# Mutating a minibinder against acetolactate synthase

The target is acetolactate synthase from Rhodobacterales, possibly a single domain of it: MTAPDLSAQETAAVALPSGLVVNYLDRIDESPTWRYRYIAPALDEDAVDFAAVAEDMEVLCATHALPQLQHDGRSPERIIVSLMSEKLDFGVMSPEVRQFFESYRVEDNLCIWEVF

The starting binder has 68 residues: MSKREQYVEVFLKALEELKKEKGIKDLSPQETKNLFLMFVEYVEAKGLDLTDEEMIEEFKKTAKEYIR

The predicted pose of the binder on its target:
């Protein structure tokens, strides 16, 4: 039995390595790529930088995004994880809102970090 | 050529052109990736049907706003 029994949202929000609290906002279908977007107000704090949240984004891919897509019958080739300090509509660029992105190739049911 | 490969090709060309412009700081690899993925999101969301040349110019404008 491989269907996820838990909402990945709940799991991801509880167990992030840096202690960052995120709220899942939405996902965007750019098949075969999917984007998962999360709001994390603490990103506005100067102490939070990319290195601090890099593991968080991998955990979100592995424990929330990929399991949710698989539960929905999707087979993504790539997942992009986006953290934003406050809600932005998809595609809005605002220099005043911190955003961090990571890209993962999906292989063998794993999120594999990509340079691009 | 896939859409992603087109975006990467355009992005790399735009970066080469930016290196020649004044007022643009050197970007770390992480900052570069962040900007690329943000730009791709922008283009995808707007449904822009841009030529490669137009995408290069849009990316360069975006980079200037974010790295100064």
């Amino acid at each position: 039995m491989t269907a996820p029994d838990l909402s990945a949202q709940e799991t991801a929000a509880v167990a992030l390595p840096s202690g960052l609290v995120v709220n899942y906002l939405d996902r965007i279908d750019e098949s075969p790529t999917w984007r998962y977007r999360y709001i994390a107000p603490a990103l506005d704090e100067d102490a939070v930088d990319f290195a601090a949240v890099a593991e968080d984004m991998e955990v979100l891919c592995a424990t929330h995004a990929l399991p949710q897509l698989q539960h929905d019958g999707r087979s993504p080739e790539r997942i992009i994880v986006s953290l934003m300090s406050e809600k932005l509509d998809f595609g809005v660029m605002s220099p005043e809102v911190r955003q961090f992105f990571e890209s993962y190739r999906v292989e063998d049911n794993l999120c594999i970090w990509e340079v691009f | 050529m896939s859409k992603r490969e087109q975006y990467v090709e355009v992005f790399l060309k735009a970066l080469e052109e930016l290196k020649k412009e004044k007022g643009i700081k050197d970007l770390s690899p992480q900052e570069t990736k962040n900007l690329f993925l943000m730009f791709v999101e922008y283009v995808e969301a707007k449904g822009l049907d841009l030529t490669d040349e137009e995408m290069i110019e849009e990316f360069k404008k975006t980079a200037k706003e974010y790295i100064r």

The site spans target strands bearing R35, R78 and Q99 to S103, a loop running from F90 to P95, and the chain's end at F116. The binder lays helix 2 across this surface, with helix 1 near R78 and F116 and helix 3 beside the loop.

All structures here are models, and every binding outcome is a prediction drawn from them rather than a measurement. Each design is compared with the baseline, the best design so far. Mutations always refer to the binder.

## M38R

What happens when arginine replaces methionine in helix 2? Predicted binding is improved, and M38R enters the baseline. Methionine lies against target M93 and F101. Arginine keeps both contacts and adds a hydrogen bond to target Q99, although binder N34 loses its bond to that residue's backbone. A long chain with a polar tip seems to suit this partly hydrophobic, partly polar spot.

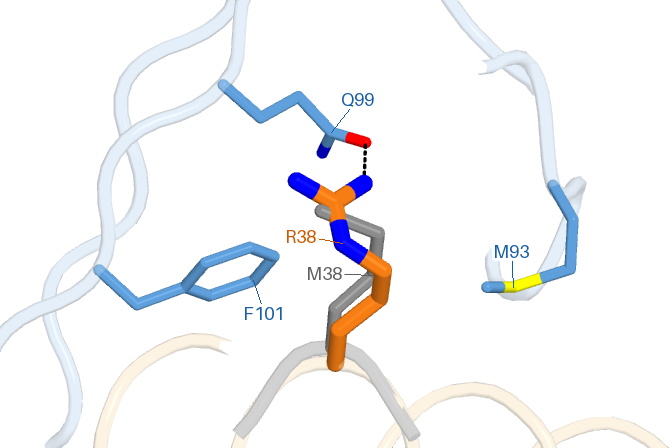
M38R beside target M93, Q99 and F101, with the old side chain gray, the new one orange and target residues blue. Here and below, any dashes link polar atoms that lie close in one sampled model; a bond that most other predictions lack is treated as absent in the text.

## L37E + E41Y

How does the design fare with an acid at 37 and tyrosine at 41? The modelled interface deteriorates sharply, so the baseline stays. Binder L37 touches target F101, E102 and S103, whereas glutamate retains only F101. Tyrosine hydrogen-bonds to target R37 but gives up E41's salt bridges to target R35 and R37 and its bond to the G91 backbone. Either mutation could be costly.

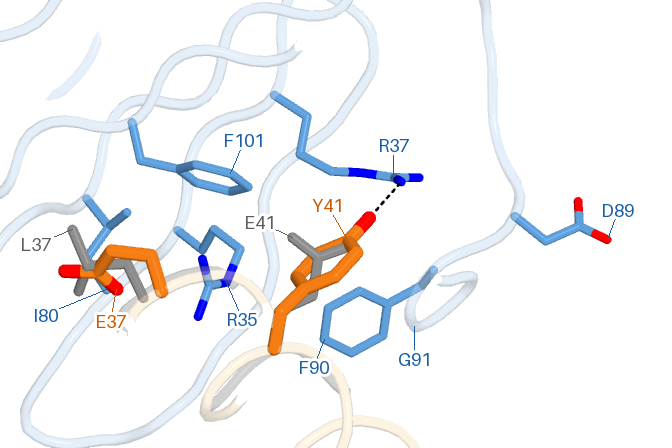
L37E + E41Y near target R35, R37, F90, G91 and F101.

## R4F + V8K

What follows when helix 1 trades a positive charge at 4 for one at 8? The modelled interface improves, and both mutations are kept. Phenylalanine still rests against target R78, losing a hydrogen bond to the F116 backbone but removing a close pairing of positive charges. Lysine, like valine, touches target F116, and binder L12 and T32 now join it. Relief of repulsion is plausible, though the two mutations share the credit.

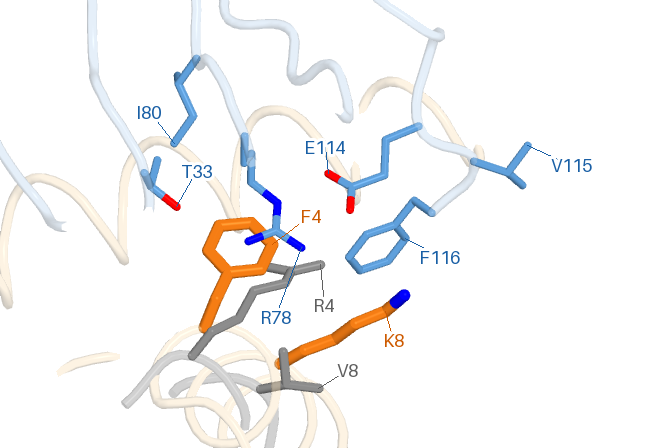
R4F + V8K with target R78, E114 and F116.

## P29R + T32A

How do arginine and alanine behave early in helix 2? Predicted binding is improved, and the pair joins the baseline. Proline only grazes target F116, while arginine hydrogen-bonds to its backbone. Alanine surrenders most of threonine's contact with the same residue. The new bond may outweigh that loss, but neither mutation is tested alone.

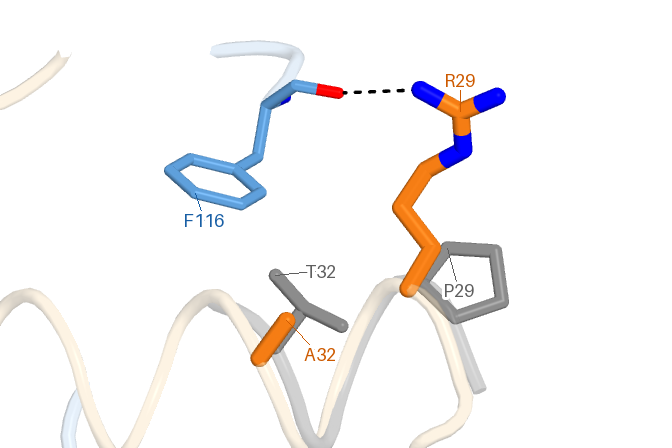
P29R + T32A around target F116.

## T62K

Does a longer side chain on helix 3 make a difference? Predicted binding is essentially unchanged, and threonine stays. Lysine reaches target M93, which threonine only brushes, but this extra contact brings no evident benefit.

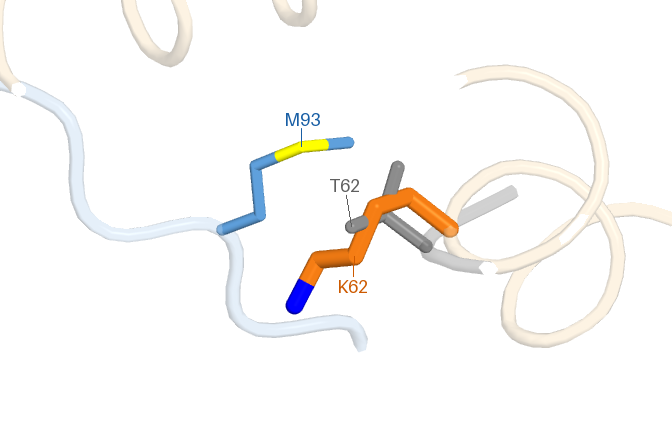
T62K next to target M93.

## L27V

What does shortening a loop leucine do? The modelled interface deteriorates, and L27 is retained. Neither side chain touches the target consistently, and binder R29 and A32 even gain contact with target F116. The contacts do not explain the loss; leucine may help position the binder's own helices.

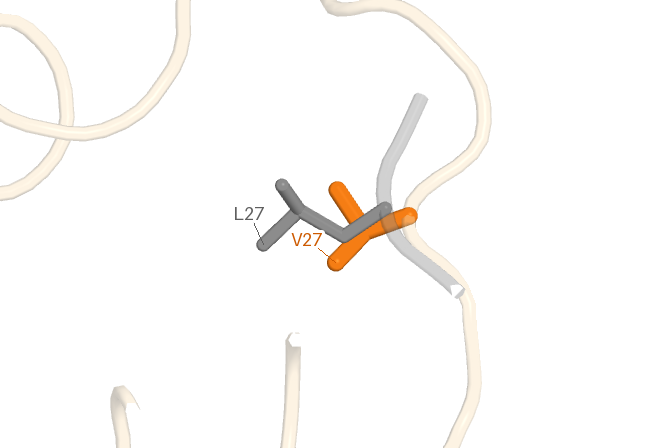
L27V, with no target residue near enough to draw.

## F4R + K8V

What if positions 4 and 8 return to their starting residues? Predicted binding is greatly reduced, so F4 and K8 remain. Arginine forms a salt bridge with target E114 and bonds to the F116 backbone, but again sits close to positively charged R78. Valine makes no lasting target contact, and binder R29 loses its bond to F116. This supports the F4 and K8 pair without separating their contributions.

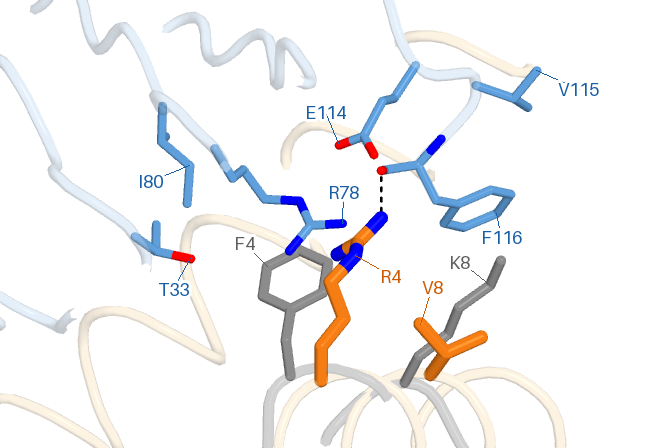
F4R + K8V with target R78, E114 and F116.

## K61E + T62K

Does lysine at 62 act differently with an acidic neighbor? Predicted binding holds about level, and neither mutation is adopted. K62 again meets target M93, while position 61 stays clear of the target with either charge. These helix 3 positions appear tolerant.

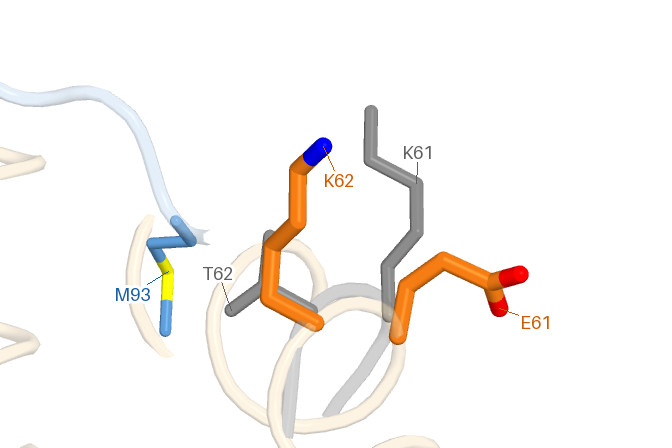
K61E + T62K near target M93.

## F4E + N34I

What comes of an acid at 4 and a hydrophobic residue at 34? The modelled interface deteriorates severely, and both are discarded. Glutamate touches target R78 without forming a salt bridge. Isoleucine contacts target F100 but loses asparagine's contacts with F50 and F101, including a backbone hydrogen bond that its side chain cannot make. Binder L37 also loses part of its footing. The damage could come from either position.

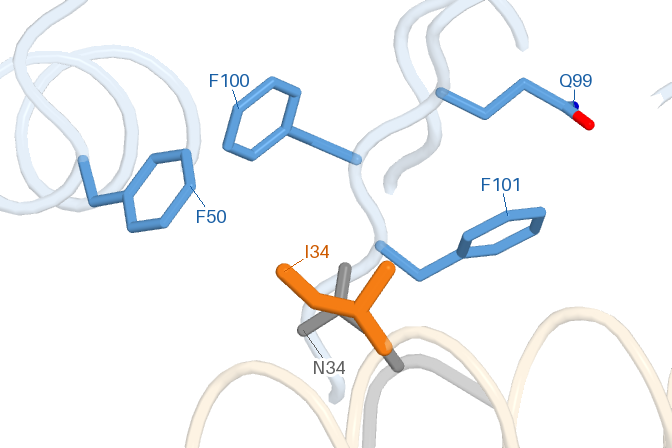
N34I among target F50, Q99, F100 and F101.

## L37K + E41N

How do lysine at 37 and a neutral amide at 41 perform? Predicted binding is reduced drastically, leaving the baseline as it is. The model cannot place this binder reliably, so its contacts are unknown. In the baseline, L37 nestles against target I80 and F101 to S103, while E41 pairs with two target arginines. Putting a positive charge near this basic patch while removing the acid probably disrupts that arrangement.

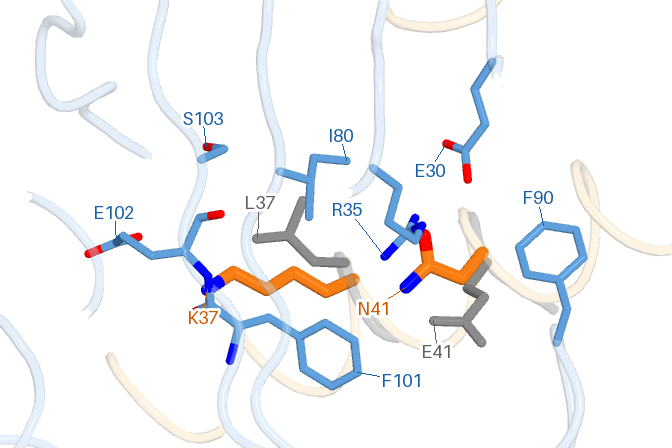
L37K + E41N laid onto the earlier design's pose, near target R35, I80, F90 and F101.

## R38Y

What does an aromatic ring do at position 38? Predicted binding is strongly reduced, and arginine stays. Tyrosine still touches target M93 and F101, but exchanges the Q99 hydrogen bond for one to the S94 backbone. Binder Y66 meanwhile loses its own bond to S94 and its contacts with M93 and P95. The rigid ring seems to displace Y66, whereas flexible methionine and arginine both coexist with it.

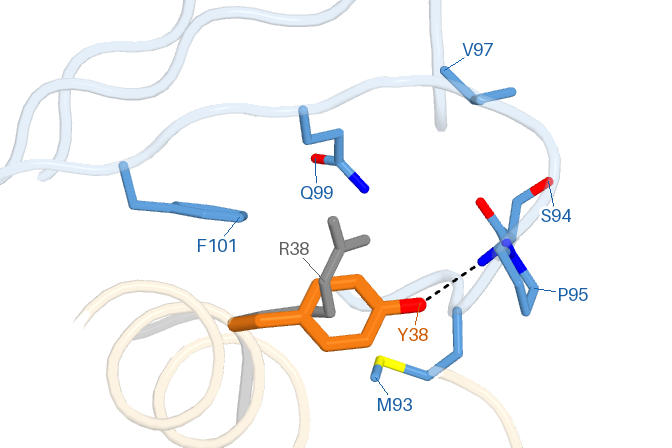
R38Y with target M93, S94, Q99 and F101.

## F4D

How does aspartate fare opposite target R78? The modelled interface deteriorates markedly, so F4 is retained. Aspartate does form a salt bridge with R78, yet charge pairing is not enough. Phenylalanine may offer a broader surface to the arginine, and an acid may be unwelcome near target E114. This fits the poorer predictions for designs with glutamate or arginine here, though those differ at another position too.

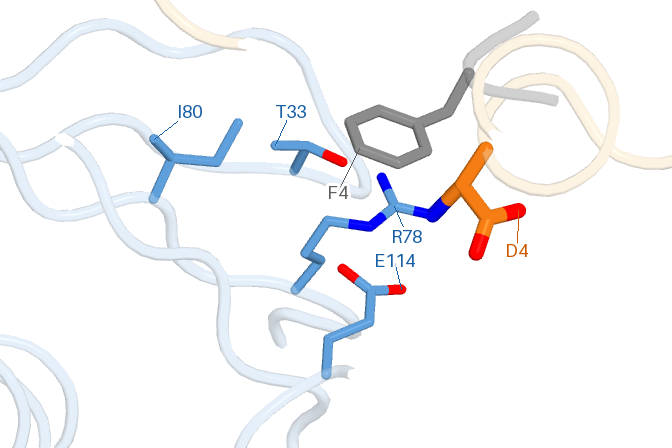
F4D with target T33, R78, I80 and E114.

## Y66V

What changes when valine replaces the helix 3 tyrosine? Predicted binding is reduced, and Y66 stays. Tyrosine lies against target M93 and P95 and hydrogen-bonds to the S94 backbone. Valine scarcely reaches M93, which suggests that gripping this loop takes a large side chain, perhaps with a polar tip.

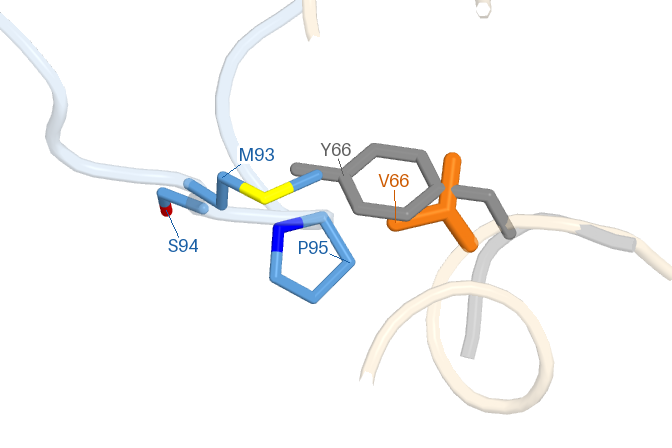
Y66V beside target M93, S94 and P95.

## F39L + E65P

What is the effect of leucine in helix 2 and proline late in helix 3? The modelled interface improves, and both mutations are carried forward. L39 just skims target M93, and proline, like the glutamate before it, only brushes P95. Binder T62 gains contact with M93. Such small shifts do not explain the gain, which may reflect how the helices settle together.

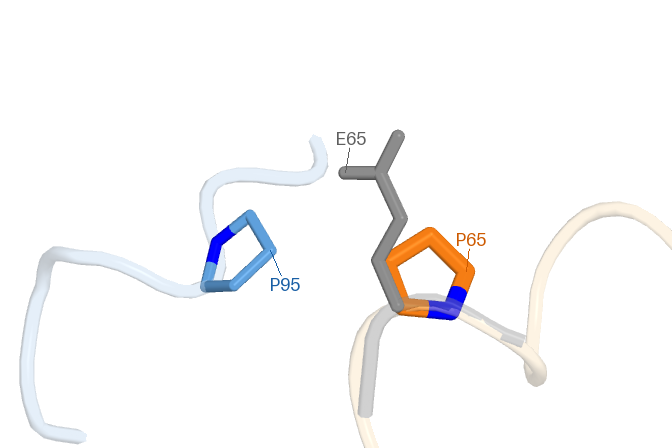
E65P near target P95.

## E41F

What happens when position 41 alone becomes aromatic? Predicted binding is reduced by a wide margin, and glutamate remains. Phenylalanine touches target I28, E30, R35 and F90, but loses both arginine salt bridges and the G91 backbone bond. Binder R38 and Y66 also lose hydrogen bonds. Together with the tyrosine and asparagine designs, this points to a need for negative charge here.

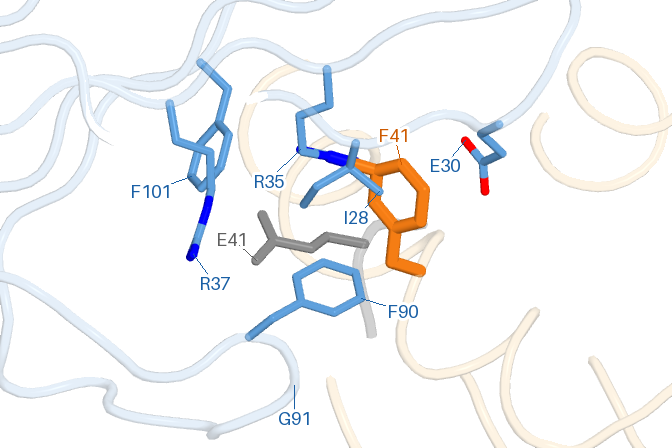
E41F among target I28, E30, R35, R37, F90 and G91.

## K25E + V43L

Do a loop charge reversal and a larger helix 2 residue matter? The modelled interface deteriorates, and the pair is dropped. Neither position holds a steady target contact before or after. Target M93 gains contact with binder L39 and loses it with T62, which leaves the cause unclear.

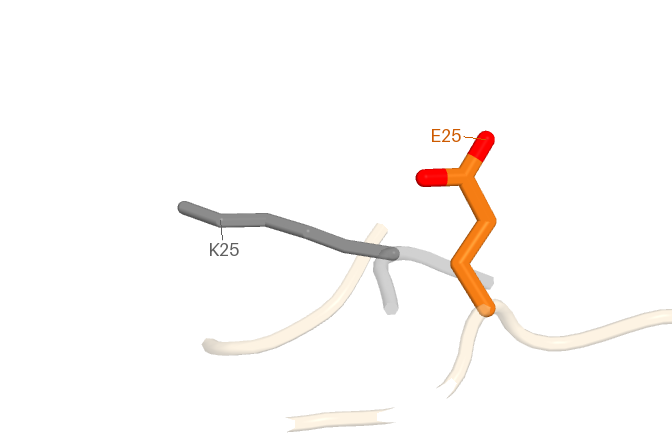
K25E, with no target residue within drawing range.

## K33R + P65K

How does the binder respond to arginine at 33 and lysine at 65? Predicted binding is greatly reduced, so K33 and P65 stay. Arginine preserves lysine's salt bridge to target E102 and its bond to the E114 backbone, while adding contact with W113 and a bond to the S103 backbone. Position 65 still only grazes target P95. These contacts do not account for the decline; arginine's bulk or the loss of proline could be responsible.

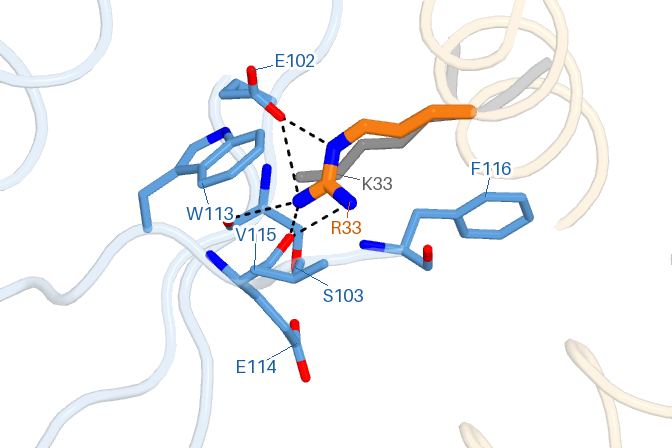
K33R with target E102, S103, W113, E114 and F116.

## K46N + I56V

What do an amide at 46 and a smaller side chain at 56 bring? Predicted binding is practically unchanged, and the baseline stands. Asparagine comes into faint contact with target G91, while position 56 remains off the interface, consistent with a small role for both.

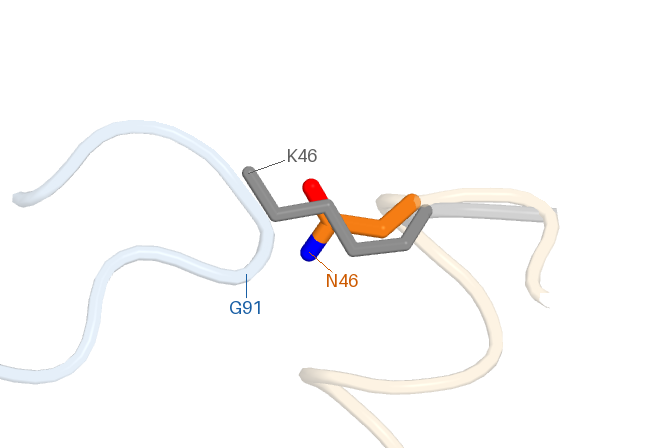
K46N near target G91.

## The resulting design

The best design carries R4F + V8K + P29R + T32A + M38R + F39L + E65P. Its predicted binding is greatly improved over the start, and its interface is modelled with confidence.

Its sequence is: MSKFEQYKEVFLKALEELKKEKGIKDLSRQEAKNLFLRLVEYVEAKGLDLTDEEMIEEFKKTAKPYIR

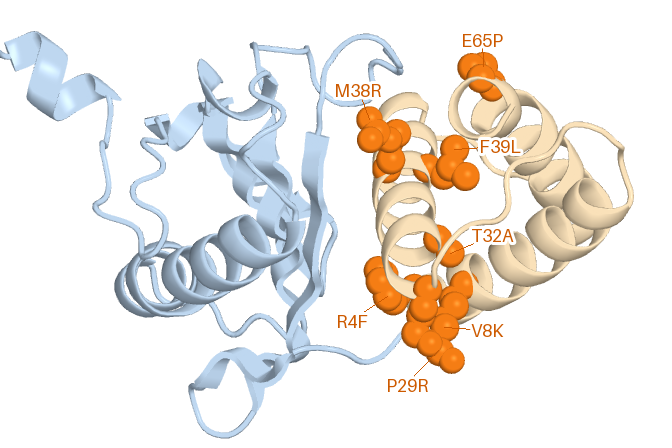
The whole final complex, with the target pale blue, the binder pale orange and side chains that differ from the start as orange spheres.

## What this target wants from a binder

The predictions favor an interface built on helix 2. Binder position 41 calls for glutamate, paired with target R35 and R37 and bonded to the G91 backbone. Position 38 favors arginine, which spans target M93 and F101 and reaches Q99. Binder L37 supplies hydrophobic contact, N34 bonds to the target F101 backbone, and K33 pairs with target E102. These three look worth keeping, though each is only mutated alongside another position.

On the flanks, the models prefer phenylalanine at binder position 4 against target R78, and tyrosine at 66 along the M93 to P95 loop. Target F116 is surrounded by binder K8, F11, L12, R29 and F36. Binder L39 and P65 are favored as a pair, for reasons the contacts leave open.

The predictions argue against aromatic rings at binder positions 38 and 41, aspartate at 4, and valine at 27 or 66. Charged residues at 37 appear only in poorly predicted designs. An added salt bridge or extra contact does not guarantee better predicted binding, and residues away from the target can still matter.